# A helical minibinder against rat beta-crystallin B2

The surface covered by this binder consisted mostly of loops, with small contributions from helix and strand, and it mixed exposed rings with polar and charged side chains. It belonged to beta-crystallin B2 of Rattus norvegicus, a structural protein of the eye lens. Every structure and outcome described here was computed, with no affinity measurement behind it.

Target sequence: ASDHQTQAGKPQPLNPKIIIFEQENFQGHSHELSGPCPNLKETGMEKAGSVLVQAGPWVGYEQANCKGEQFVFEKGEYPRWDSWTSSRRTDSLSSLRPIKVDSQEHKIILYENPNFTGKKMEIVDDDVPSFHAHGYQEKVSSVRVQSGTWVGYQYPGYRGLQYLLEKGDYKDNSDFGAPHPQVQSVRRIRDMQWHQRGAFHPSS

Starting binder, 77 residues: MDFERLSRRERRRLRRILERGFQAGFEIAEAAGADPESLEILQPYIDEFVADRDDDLEFAVELLISFLEIVARALRQ

Predicted complex (target, then binder):
Amino acid sequence: ASDHQTQAGKPQPLNPKIIIFEQENFQGHSHELSGPCPNLKETGMEKAGSVLVQAGPWVGYEQANCKGEQFVFEKGEYPRWDSWTSSRRTDSLSSLRPIKVDSQEHKIILYENPNFTGKKMEIVDDDVPSFHAHGYQEKVSSVRVQSGTWVGYQYPGYRGLQYLLEKGDYKDNSDFGAPHPQVQSVRRIRDMQWHQRGAFHPSS
Amino acid sequence: MDFERLSRRERRRLRRILERGFQAGFEIAEAAGADPESLEILQPYIDEFVADRDDDLEFAVELLISFLEIVARALRQ
């Protein structure tokens, strides 16, 4: 990724804290983190069964060194693997880091083509649960995050693969970790959700 | 429309209609010779619809609309 976060002029006394449990429902051996962890296996953790975010937000990755599928963990509880992903593999959560939150006005521009060209959609201080309903019918191949921190989603209703969009430029879909230029909803990062599933229609 | 007010029978009927919409859209894209990348994008939509067995009909409708926009784009080529 080409994102080089800058925190100039904005003090953020952060105490990020996330606890990973090896079993579902916050059971079994646990591992507490307060900073980036490029390889969870090196901590002795065999697998992640549930996750508690006490102070965040965090982004987890399928592979070590913040690679592969992304899982956004906002403050709250994730009692089973399907709370943070639709797929399950042994060692599917291999690295974690705190998300670089920009708390200014939230402004993002999504572009049809790579390198910030083609039809665009500009969003200011809003969430878009359906790109179609918002009048955007094109693919999304590049993204410019001018301010704020966002999460893009493969499908409407904040469903499917998740793409963390921190302040900065993403010149093509691989820069934001998407296998195809397909993004159908986007929302601002939230630090106050207790049972976050990021949903167009939250299911119980 | 308030999908929450529908009976179980009505919800099943609507779900079958949506399923046929996905099937028809994919077949149209294939028959029209849509490029392989378009078909790769379309198949996961069908899979996501099938996996949503909890009758979230509003999501299913939004998903189909998004799916059909991709089909339409593929046909404009």
């Amino acid at each position: 990724a080409s994102d080089h976060q800058t925190q100039a002029g904005k003090p953020q006394p952060l105490n990020p804290k996330i606890i990973i449990f090896e079993q579902e429902n916050f059971q079994g051996h646990s591992h507490e983190l307060s900073g980036p962890c490029p390889n969870l296996k090196e901590t002795g953790m065999e697998k992640a069964g549930s996750v508690l975010v006490q102070a965040g937000p965090w982004v987890g990755y399928e592979q070590a060194n913040c690679k592969g599928e992304q899982f956004v963990f906002e403050k709250g509880e994730y009692p089973r693997w399907d709370s943070w992903t639709s797929s399950r593999r042994t060692d599917s959560l291999s690295s974690l880091r705190p998300i670089k939150v920009d708390s200014q006005e939230h402004k993002i521009i999504l572009y049809e083509n790579p390198n910030f060209t083609g039809k665009k959609m500009e969003i200011v201080d809003d969430d878009v649960p359906s790109f179609h309903a918002h009048g955007y019918q094109e693919k999304v191949s590049s993204v410019r995050v001018q301010s704020g921190t966002w999460v893009g989603y493969q499908y409407p209703g904040y469903r499917g693969l998740q793409y963390l969009l921190e302040k900065g430029d993403y010149k093509d879909n691989s820069d934001f970790g998407a296998p195809h230029p397909q993004v159908q909803s986007v929302r601002r990062i939230r630090d106050m959700q207790w049972h976050q599933r990021g949903a167009f229609h939250p299911s119980s | 429309m308030d999908f929450e007010r529908l009976s179980r029978r009505e919800r099943r009927r609507l779900r079958r209609i949506l399923e046929r919409g996905f099937q028809a859209g994919f077949e149209i894209a294939e028959a029209a010779g849509a490029d392989p990348e378009s078909l790769e994008i379309l198949q996961p939509y069908i899979d996501e619809f099938v996996a949503d067995r909890d009758d979230d009909l509003e999501f299913a409708v939004e998903l189909l609309i998004s799916f059909l926009e991709i089909v339409a784009r593929a046909l404009r080529q």

In the starting model, binder helix 2 laid I41, P44, Y45 and E48 along target Y155, H180 and Q182. Helix 3 ran from F59, beside target Y155 and R159, to E69 and R73, near target Q137. Each step mutated the best design so far, called the parent.

## Step 1: E69A

E69A was predicted to be harmful and was dropped. In helix 3, the glutamate had hydrogen-bonded to target H132 and rested against both H132 and Q137, whereas alanine reached only H132. Binder E62 also lost its hold on target S130 and P156, although binder E37 gained a salt bridge to target K139. Alanine was probably too short to span the site.

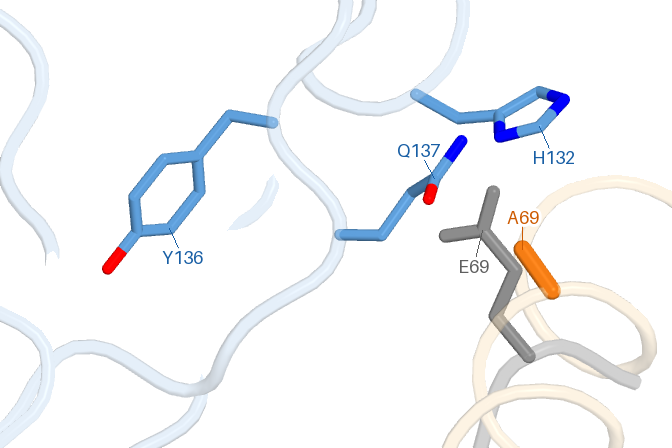
E69A beside target H132, Y136 and Q137, with the old side chain in gray, the new one in orange and target residues in blue. Each close-up shows one of several predicted models, with close polar atoms joined by dashes; the discussion ignores those that don't recur across predictions.

## Step 2: D54F/I65K

The D54F/I65K variant was predicted to bind far worse, so the parent stayed. Loop residue D54 had made no consistent contact, while I65 in helix 3 had leaned on target H132. The mutant could not be placed reliably on the target. A charge at a formerly hydrophobic contact was a plausible cause, but the two mutations were not tested separately.

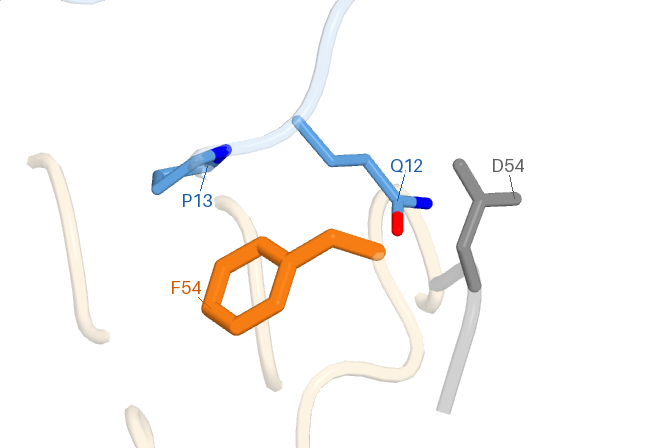
D54F with target Q12 and P13, the old binder superimposed on the new pose.

## Step 3: E37I/V50N/E62D

For E37I/V50N/E62D the predicted effect was negative, and the set was discarded. In helix 2, position 37 only grazed target H180 before and after, and position 50 stayed out of the interface. In helix 3, the shorter D62 preserved the hydrogen bond to target S130 and the contact with P156.

Further along that helix, binder S66 lost target P156 and binder E69 lost target H132, while the binder loop gained contacts with target R159. Helix 3 may have been seated less well, though no single mutation could be blamed.

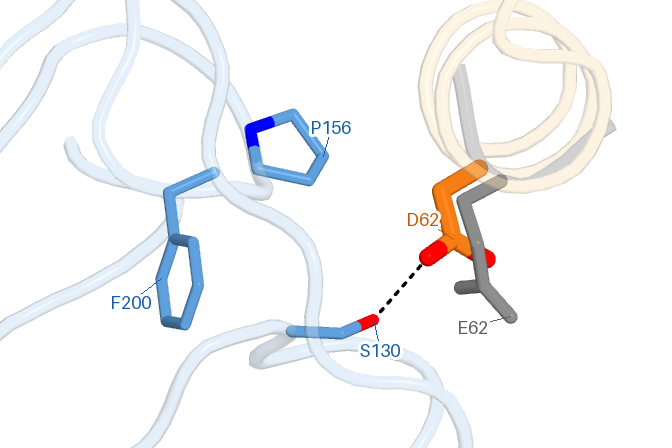
E62D with target S130, P156 and F200.

## Step 4: G21Q/A51S

G21Q/A51S was predicted to be beneficial, and this variant became the parent. Neither position 21 in helix 1 nor position 51 in helix 2 engaged the target consistently, before or after, so the contacts did not explain the gain. Replacing a glycine often steadies a helix, which might have mattered here, but the serine could also have contributed.

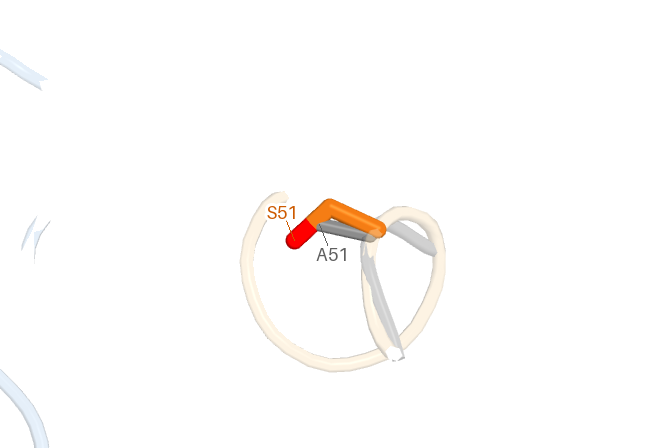
A51S, with no target residue near enough to draw.

## Step 5: E69Y

E69Y was predicted to stabilize the complex slightly and was carried forward. Tyrosine gave up the glutamate's hydrogen bond to target H132 but still lay against both H132 and Q137. An aromatic ring offers a broad face to a histidine ring or a glutamine amide, and that coverage apparently made up for the lost bond.

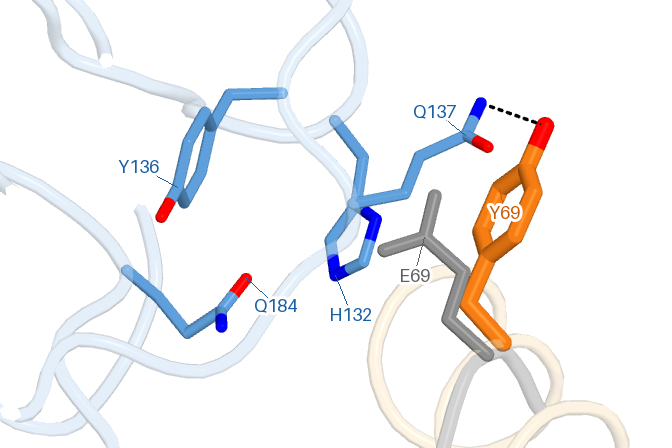
E69Y among target H132, Y136, Q137 and Q184.

## Step 6: F59E/E62Y

F59E/E62Y was predicted to be strongly deleterious and was rejected. In the parent's helix 3, F59 had rested on target R159 and E62 had hydrogen-bonded to target S130. The mutant had no trustworthy docking arrangement, so there was no evidence that the new glutamate paired with the arginine. Removing the ring, putting bulk at a polar contact, or both could have been responsible.

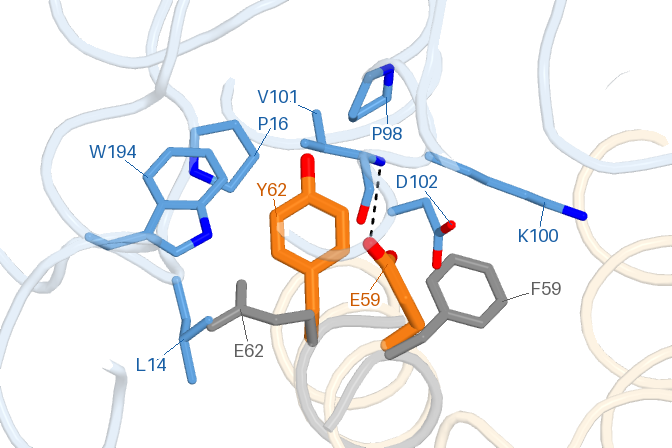
F59E/E62Y with target L14, P16, P98, K100, V101, D102 and W194, the old binder overlaid on the new pose.

## Step 7: D56V

With D56V, the design was predicted to bind far worse, and the aspartate was retained. This loop residue had formed a salt bridge with target R159 in the starting design but only brushed it in the parent. With valine, the binder's position became uncertain, a larger effect than so light a contact could explain. Aspartate often supports turns and caps helices, so a hydrophobic, beta-branched replacement may have disturbed the loop leading into helix 3.

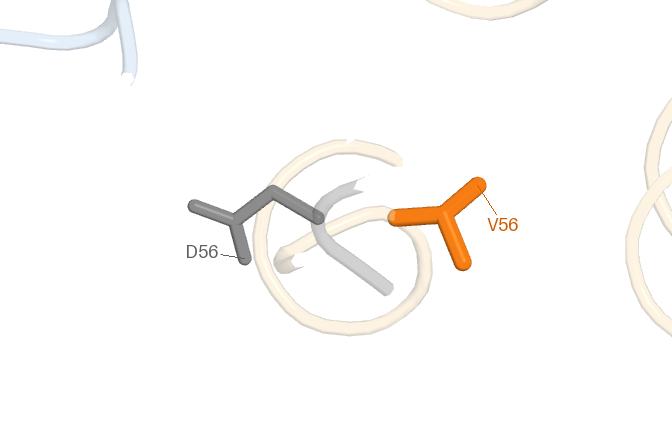
D56V with the old binder superimposed on the new pose and no target residue within drawing range.

## Step 8: Y69S

The predicted effect of Y69S was strongly negative, leaving the parent unchanged. Serine restored a hydrogen bond to target H132 but lost the tyrosine's packing against H132 and Q137. About a turn away, binder S66 shifted its packing from target P156 to Q184. This suggested that covering the surface mattered more at position 69 than bonding to the histidine.

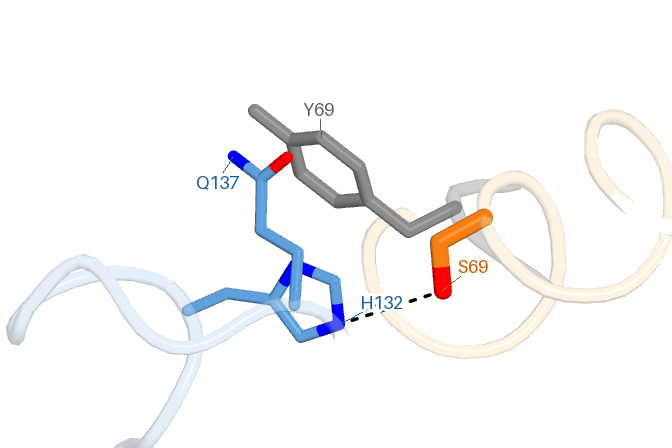
Y69S next to target H132 and Q137.

## Step 9: Y69A

Y69A was predicted to destabilize the complex and was not kept. Where tyrosine had covered target H132 and Q137, alanine scarcely reached H132, and a new salt bridge from binder E48 to target R88 evidently did not compensate. Taken together, the variants at position 69 pointed to a need for reach, which glutamate and tyrosine both had. The contacts did not settle why serine fared worse than alanine.

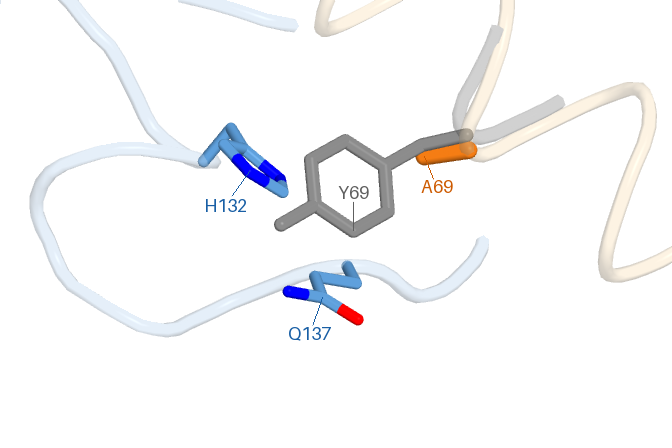
Y69A facing target H132 and Q137.

## Step 10: I41T

I41T was predicted to be very harmful, and isoleucine stayed. From helix 2 it had spanned target H180 and Q182, whereas threonine touched only Q182. Binder E40 lost target H180 too, binder Y45 lost its hydrogen bond to target Q182, and binder S66 left target P156. Threonine is also beta-branched but is smaller and polar, so isoleucine's hydrophobic bulk probably helped hold the neighboring contacts in place.

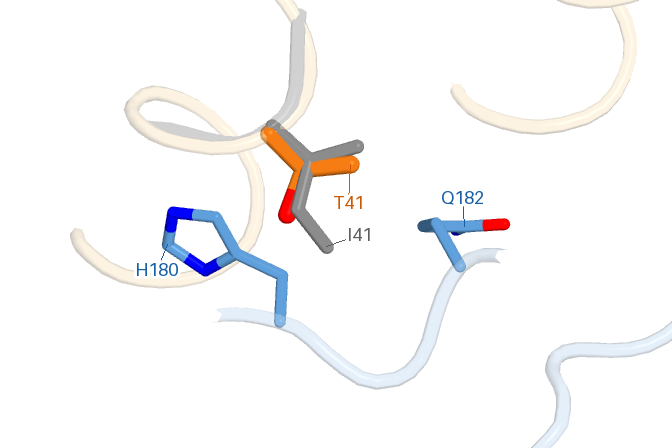
I41T beside target H180 and Q182.

## Step 11: D54F/I65K

Tried on the updated parent, D54F/I65K was again predicted to bind far worse and was dropped. Here binder D54 had skimmed R197, G198 and A199 in the target's C-terminal tail, while binder I65 had no persistent partner. Once more, no dependable placement emerged for the mutant. The parent's sparse contacts at these positions did not account for so large a loss.

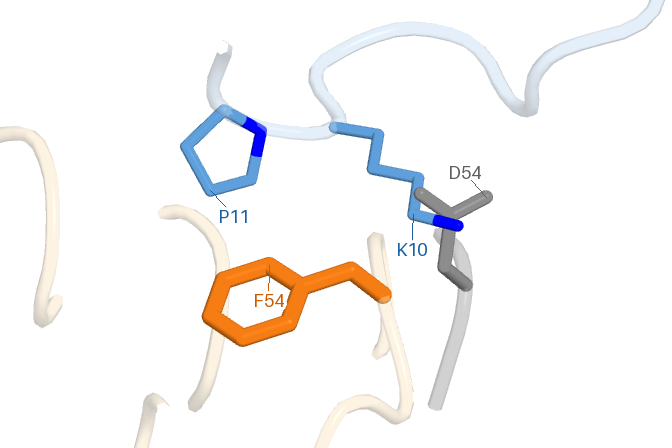
D54F with target K10 and P11, the old binder overlaid on the new pose.

## Step 12: P44R/E48S/I70F

P44R/E48S/I70F was predicted to destabilize the complex severely and was set aside. In helix 2, R44 kept the backbone hydrogen bond to target Y155 and added bonding and packing with H180, but it brought a positive charge close to target R89. Binder S48 still touched target Y155, as the glutamate had. In helix 3, F70 pressed against target K139 and Q184, where isoleucine had only grazed Q182.

New salt bridges appeared elsewhere, yet binder E62 and R73 lost their hydrogen bonds to target S130 and the Q137 backbone, respectively. Charge repulsion or a displaced helix 3 may have outweighed the added contacts, though the mutations' individual shares remained unknown.

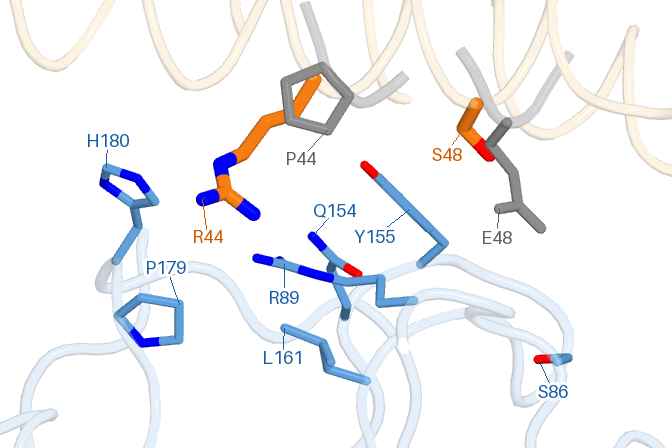
P44R/E48S among target S86, R89, Q154, Y155, L161, P179 and H180.

## Step 13: I70A

I70A was predicted to be neutral, so the parent was retained. The isoleucine's marginal contact with target Q182 disappeared with alanine. Other contacts were traded: binder Y45 gained a hydrogen bond to target Q184, for example, while binder I41 lost target Q182. The side chain at position 70 seemed to contribute little to the interface.

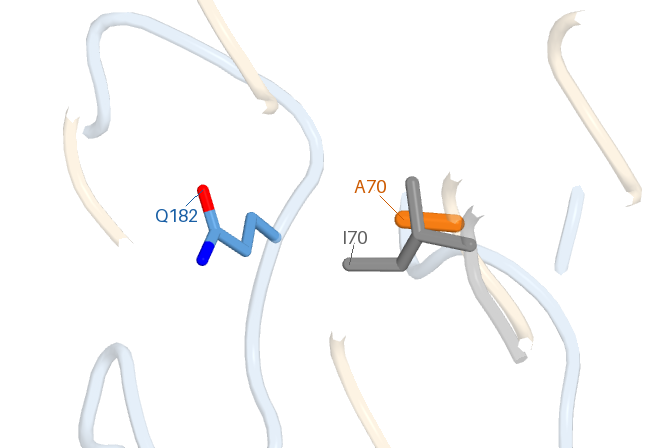
I70A near target Q182.

## Step 14: E30K/A31S/D54F

E30K/A31S/D54F was predicted to be slightly helpful, and all three mutations entered the parent. Positions 30 and 31 in helix 1 stayed out of the interface. In the loop, position 54 exchanged a faint contact with the target's tail for a faint one with target R159. These contacts did not explain the gain or single out its source. Because F54 was tolerated here, I65K became the likelier cause of the losses in steps 2 and 11, although it was never tested alone.

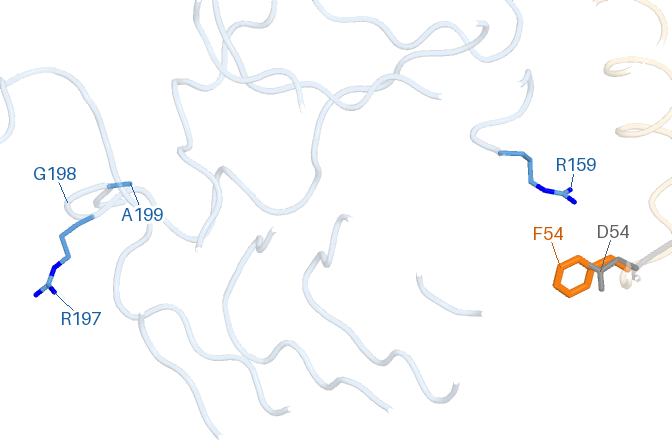
D54F with target R159, R197, G198 and A199.

## Step 15: F59Q

The F59Q variant was predicted to bind worse and was not adopted. Phenylalanine had lain against target Y155 and R159, whereas glutamine offered only a hydrogen bond to R159. Binder F54 settled onto that arginine, but binder R53 lost its salt bridge to target D82, and binder E62 lost its hydrogen bonds to target S130 and H132. A ring able to meet both tyrosine and arginine appeared to suit this site better than a polar group, consistent with step 6.

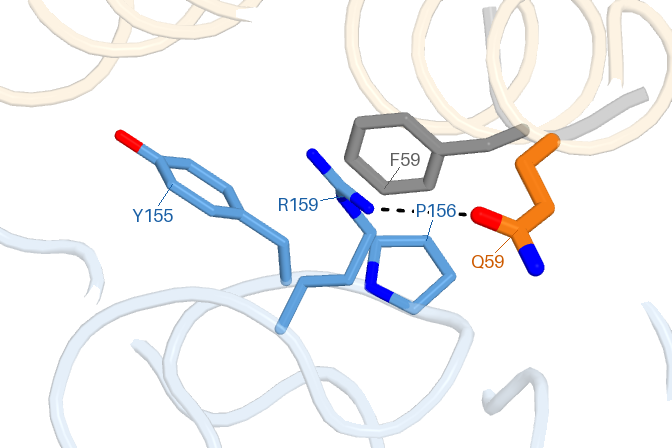
F59Q beside target Y155, P156 and R159.

## The final design and what the target wants

The best design came from step 14 and carried G21Q/E30K/A31S/A51S/D54F/E69Y. It was predicted to bind far better than the start, with a confidently modelled interface, although Y69 was the only new residue in firm contact with the target.

Final sequence: MDFERLSRRERRRLRRILERQFQAGFEIAKSAGADPESLEILQPYIDEFVSDRFDDLEFAVELLISFLYIVARALRQ

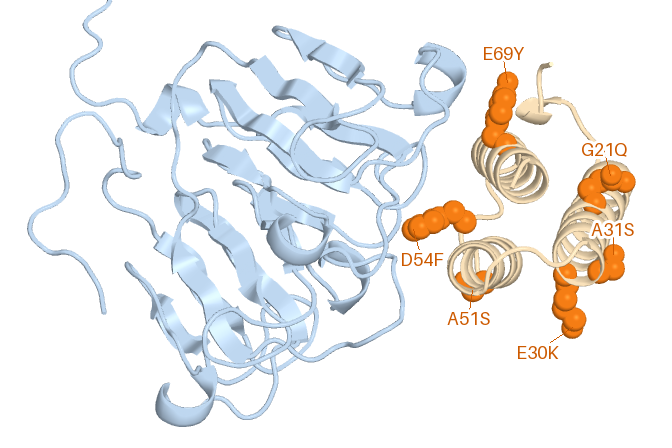
The final complex, with the target in pale blue, the binder in pale orange and side chains that differ from the start as orange spheres.

The predictions favored substantial nonpolar or aromatic side chains at the main packing sites. Single mutations gave the clearest case for binder I41 against target H180 and Q182, binder F59 against target Y155 and R159, and a long residue at binder position 69 across target H132 and Q137, with tyrosine slightly ahead of glutamate. They also favored aspartate over valine at binder position 56, perhaps for the loop's shape.

Binder Y45 and L63 on target Y155, binder S66 on target P156 and Q184, and binder R73 on the target Q137 backbone also carried the modelled interface, but were never varied. Around them, binder acids met complementary partners: E37 paired with target K139, E48 and D52 with target R159, and E62 with target S130 and H132.

The predictions argued against small residues at binder position 69 and against the polar replacements tried at 41 and 59. Less certainly, since these came with other mutations, they disfavored lysine at 65 and arginine at 44, while position 70 tolerated alanine. At positions 59 and 69 especially, they favored keeping broad side-chain packing over trading it for a hydrogen bond.